# Side-chain replacements in a minibinder against a polyketide cyclase

The target is a polyketide cyclase from Intrasporangiaceae.

Target sequence: MITSTSTSTAHIERLWSLVSDVGRWPEMLPTFTSVRALGPGVPGGPLELGSRFEVRQPALAKAVWTVTDCQPERRFTWVACSLGVATAATHEITTDGGGCRLELTLDWSGPLAPLVRRVYGARAARMLEVEANTFAHRAQSA

Starting binder sequence: MSAEEILEKLRKFFEERMGENEDKSLEEKLEIFFEVYALVNEAIEDSGGSEEFKRLAQDFFMEVGKGLARRMKQ

All structures and binding outcomes here are computed, and none is measured.

## 1. Y37H

The predicted binding outcome for Y37H, with the starting design as the reference, is a large gain. In binder helix 2, Tyr37 packs against target Ser82 and Leu83 and hydrogen-bonds to Ser82 and the Leu83 backbone. His37 keeps only the backbone bond, but binder Asn41 now meets Ser82 and also bonds to the Leu83 backbone, while binder Glu45 reaches target Val64. The smaller ring may let the helix settle closer. This design becomes the reference.

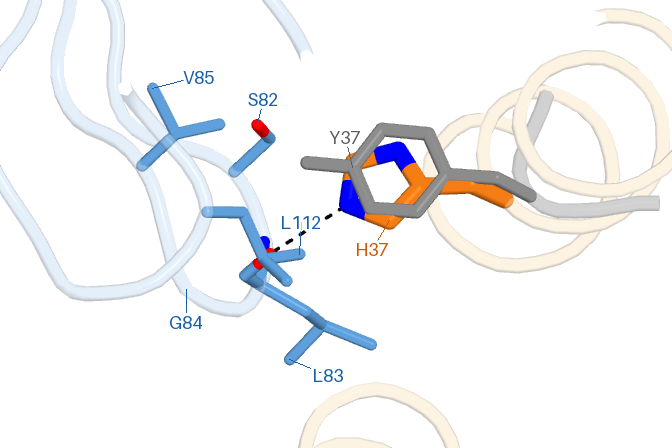
Y37H near target Ser82, Leu83 and Gly84, with the old side chain gray, the new one orange and target residues blue. The close-ups each come from a single predicted structure, whose polar contacts are dashed; the text follows the consensus of the predictions, so the two can differ.

## 2. M72S

Variant M72S is predicted to be strongly affinity-lowering. Met72, near the end of binder helix 3, lies against target Leu115 and Arg118, whereas the serine variant cannot be placed on the target with confidence. A short polar side chain probably cannot cover this helical surface. Met72 stays.

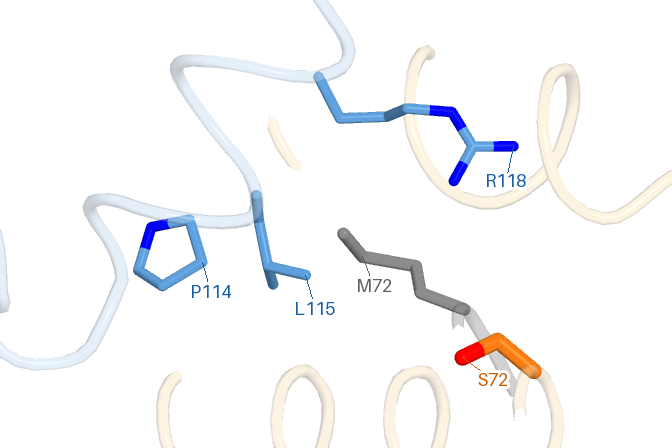
M72S, overlaid on the earlier design's pose, with target Pro114, Leu115 and Arg118.

## 3. M62I and A69I

Together, M62I and A69I improve predicted affinity. In binder helix 3, residue 62 trades target Leu112 for Gly84 and keeps Pro111. Ala69 only grazes target Leu115, while Ile69 rests against both it and Pro114. Binder Gln58 gains a hydrogen bond to the Gly84 backbone, and Met72 leaves Leu115. Better nonpolar filling is a plausible cause, though neither replacement is tested alone. Both are carried forward.

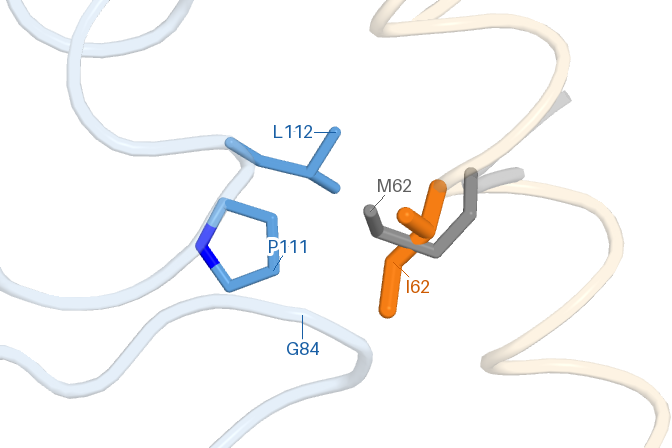
M62I beside target Gly84, Pro111 and Leu112.

## 4. K54Y

K54Y yields essentially no change in predicted binding. Lys54, in binder helix 3, is marginally in contact with target Leu83, and the tyrosine ring packs against it. The added contact apparently contributes little, and the reference is unchanged.

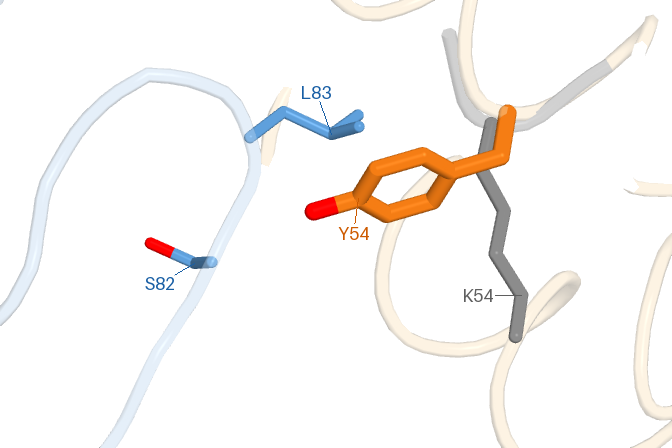
K54Y with target Ser82 and Leu83.

## 5. A57S

Modelled in this binder, A57S keeps affinity about the same. Ala57, in helix 3, just reaches target Leu83. Serine sits against it more fully, while binder Glu45 loses target Val64. A small polar group seems tolerated here, but Ala57 is retained.

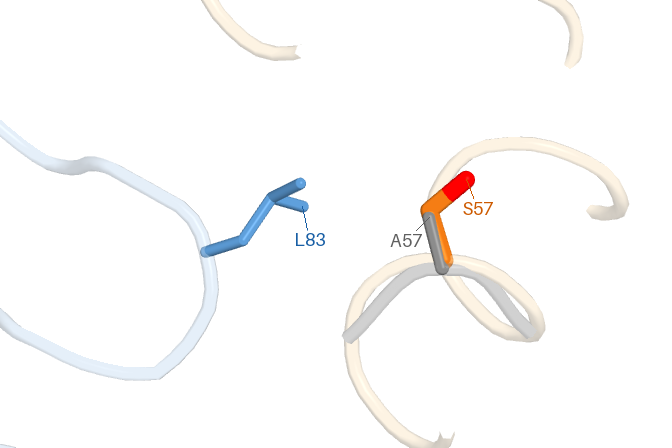
A57S next to target Leu83.

## 6. A57R

Taken on its own, A57R appears to strongly disfavor binding in the predictions. Where binder Ala57 skims target Leu83, arginine leaves the complex without a reliable modelled arrangement. Since alanine and serine both fit, the likely problem is a long, charged side chain in a tight space beside a nonpolar residue. It is rejected.

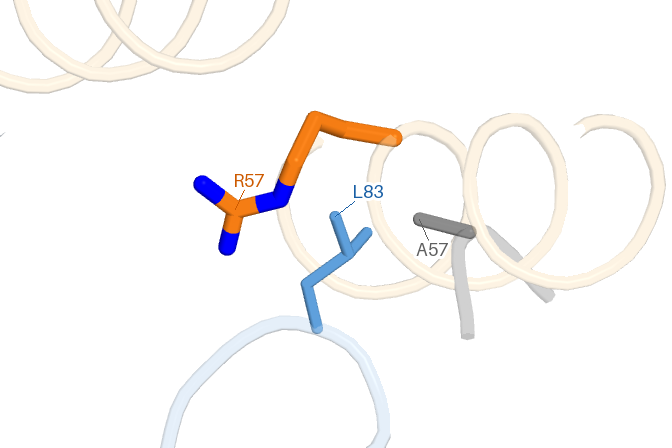
A57R and target Leu83.

## 7. I69M

Against the reference, the computed outcome for I69M is a wash. Methionine keeps this helix 3 position's contacts with target Pro114 and Leu115 and extends to Leu112. Binder Met72 regains Leu115, and binder Glu42 forms a salt bridge with target Lys62. Either hydrophobic side chain seems adequate, and Ile69 stays.

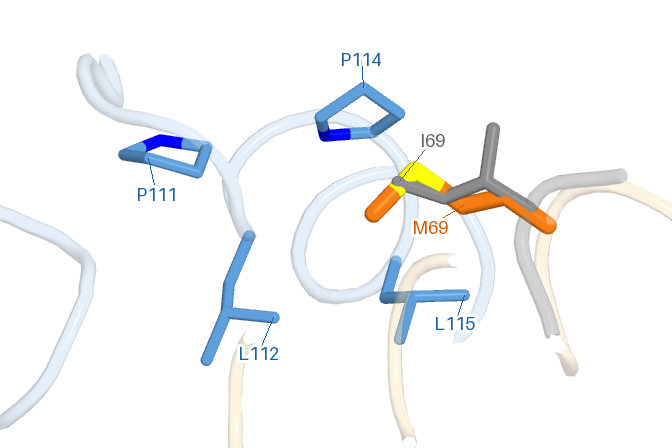
I69M among target Pro111, Leu112, Pro114 and Leu115.

## 8. L68F

Variant L68F is predicted to be affinity-preserving. Leucine and phenylalanine both meet target Leu115 from binder helix 3. Binder Glu42 pairs with target Arg56 and Met72 returns to Leu115, without evident benefit. The larger ring finds no new partner, and the reference keeps Leu68.

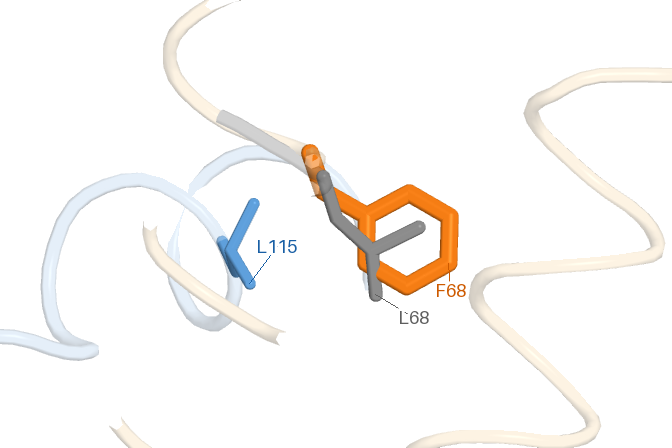
L68F against target Leu115.

## 9. Q58M and I62F

The pair Q58M and I62F weakens predicted affinity. In binder helix 3, Met58 lies along target Leu83 and Gly84 but cannot make the hydrogen bond from Gln58 to the Gly84 backbone. Phe62 keeps target Pro111 and loses Gly84, and binder Asn41 no longer packs against Leu83. The fit around this loop seems poorer, though the two effects cannot be separated. Neither is kept.

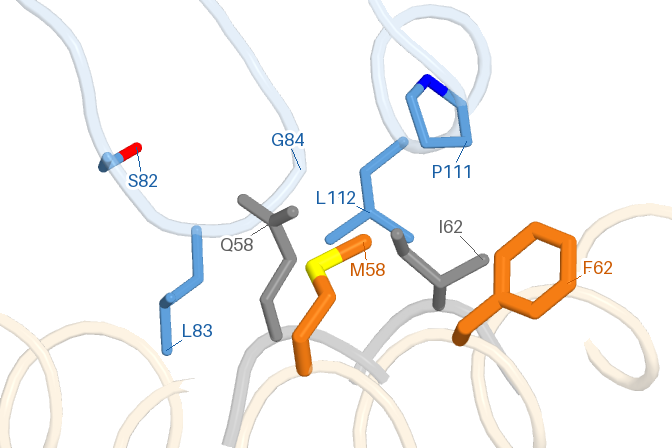
Q58M and I62F with target Leu83, Gly84 and Pro111.

## 10. L26N and N41H

L26N with N41H makes a worse binder by prediction. In binder helix 2, Asn26 gives up leucine's faint contact with target Arg118. His41 keeps target Ser82 but loses asparagine's packing and backbone bond at Leu83. Binder His37 picks up Leu83, while Glu45 and Leu68 lose target Val64 and Leu115, respectively. The loosening is spread out and cannot be assigned to one replacement. The reference stands.

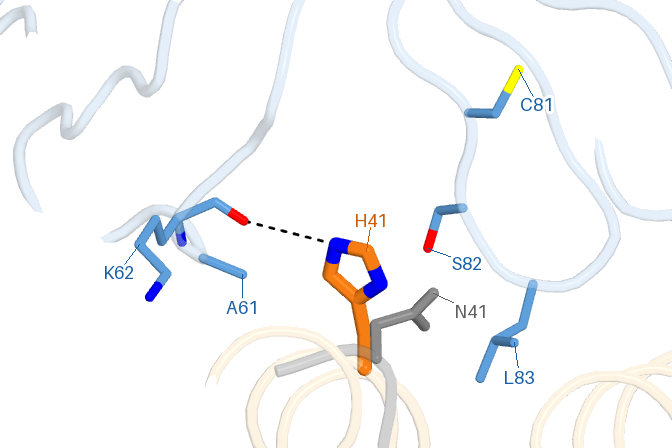
N41H near target Lys62, Ser82 and Leu83.

## 11. I6K

In this binder, I6K raises computed affinity. Residue 6 lies in helix 1, and neither isoleucine nor lysine touches the target consistently, so the contacts do not explain the result. Lys6 joins the reference.

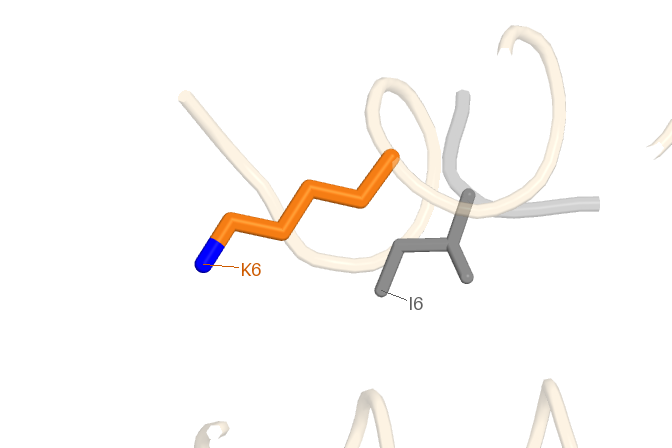
I6K, with no target residue close enough to be drawn.

## 12. N41S

By itself, N41S appears to be binding-neutral in the model. Serine loses the contact that binder Asn41 makes from helix 2 with target Ser82, along with its bond to the Leu83 backbone, and only brushes Leu83. Binder His37 now packs against Leu83, which may compensate. That lost bond therefore looks dispensable, although Asn41 is retained.

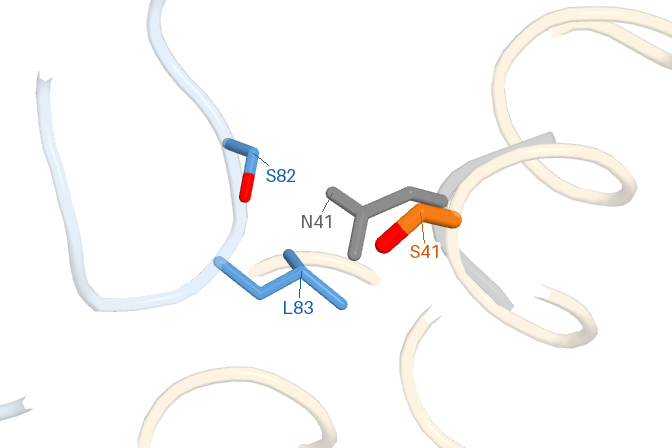
N41S beside target Ser82 and Leu83.

## 13. F61M

The predicted result of F61M, relative to the reference, is a loss. Both side chains contact target Leu83 from binder helix 3, and binder His37 and Val40 now do so too. However, binder Gln58 loses its bond to the target Gly84 backbone, and Glu42 leaves target Lys62. The rigid ring may support the local geometry better than flexible methionine. Phe61 stays.

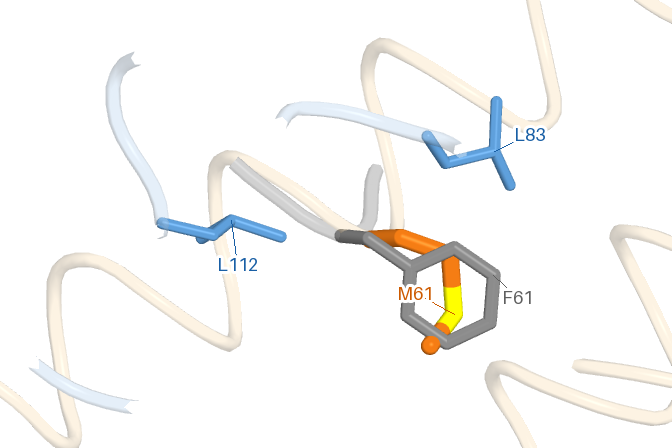
F61M with target Leu83 and Leu112.

## 14. F33W and D46K

The variant carrying F33W and D46K is computed to be strongly affinity-lowering. In binder helix 2, Trp33 meets target Leu112 and Leu115 as phenylalanine does, while Lys46 abolishes the salt bridge from Asp46 to target Lys62. Binder Ile62 gains Leu112, but Leu68 loses Leu115 and the bridge from binder Glu27 to target Arg118 breaks. Charge repulsion and the bulkier ring could both contribute. Both replacements are discarded.

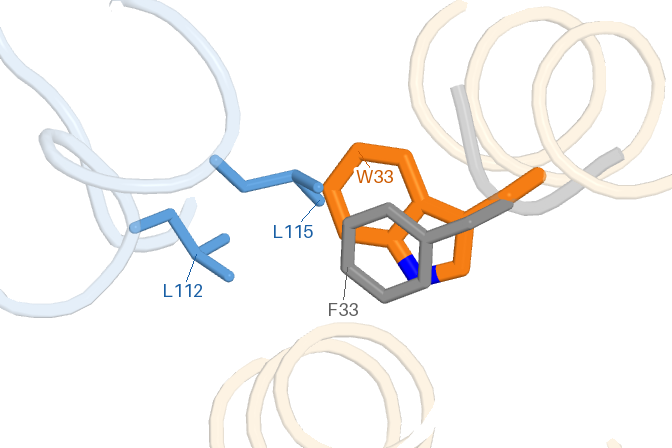
F33W against target Leu112 and Leu115.

## 15. F34L and Q58T

F34L with Q58T leaves predicted affinity about as it is. In binder helix 2, Leu34 preserves phenylalanine's contacts with target Leu115, Val116, Val119 and Tyr120. In helix 3, Thr58 hardly reaches target Leu83 and Gly84 and lacks glutamine's backbone bond. Binder Met72 gains Leu115 and Asn41 loses its packing on Leu83. The Gln58 bond thus seems not to be essential, at least in this pairing. The reference is unchanged.

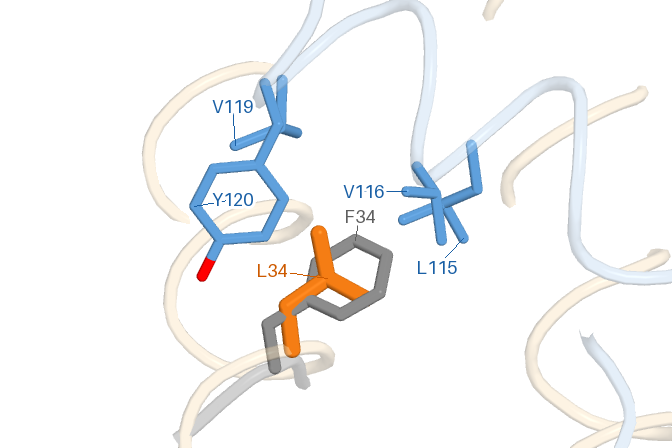
F34L facing target Leu115, Val116, Val119 and Tyr120.

## 16. I44V and L68V

I44V with L68V gives a binder predicted to be worse. In binder helix 2, Val44 falls short of target Leu83, which isoleucine reaches. In helix 3, Val68 still meets target Leu115, but binder Phe33 no longer does. Binder His37 and Val40 gain Leu83, and Met72 gains Leu115. Shortening either side chain may leave the interface less well filled, and neither replacement is adopted.

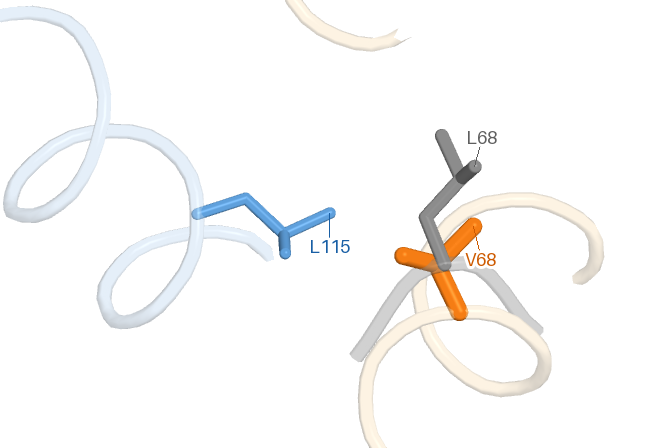
L68V next to target Leu115.

## What the predictions favor against this target

The best design comes from round 11 and carries I6K, Y37H, M62I and A69I. It is predicted to bind far better than the start, with a confidently modelled interface.

Final binder sequence: MSAEEKLEKLRKFFEERMGENEDKSLEEKLEIFFEVHALVNEAIEDSGGSEEFKRLAQDFFIEVGKGLIRRMKQ

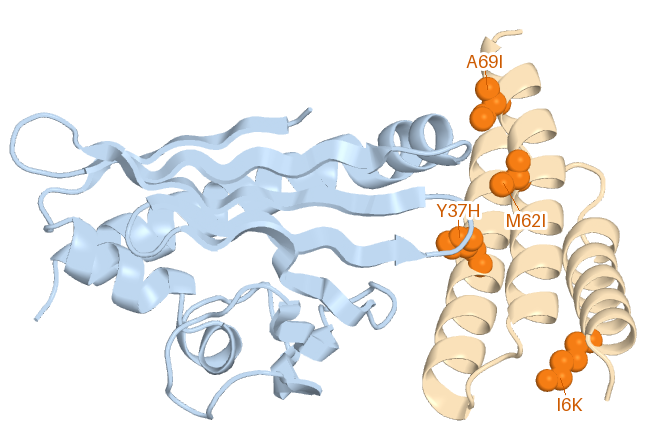
The final complex, with the target pale blue, the binder pale orange and side chains that differ from the start shown as orange spheres.

The predictions favor hydrophobic cover for the target helix spanning Leu112 to Tyr120, supplied by binder Leu30, Phe33, Phe34, Leu68, Ile69 and Met72. Phenylalanine at 68 and methionine at 69 are tolerated, as is leucine at 34 alongside Q58T. Serine at 72 is strongly disfavored.

Around target Ser82 to Gly84, they favor histidine over tyrosine at binder position 37, bonded to the Leu83 backbone, and phenylalanine over methionine at 61. Binder Ile44 and Ile62 add nonpolar packing, while the bonds from Asn41 and Gln58 appear replaceable. Position 57 is best kept small, and arginine there is to be avoided.

Acidic binder residues at 27 and 46 complement target Arg118 and Lys62. Reversing the charge at 46 and shortening 44 and 68 merit caution, although these are tested only in paired replacements. Away from the interface, lysine is preferred to isoleucine at binder position 6. Extra contacts alone often bring no predicted gain.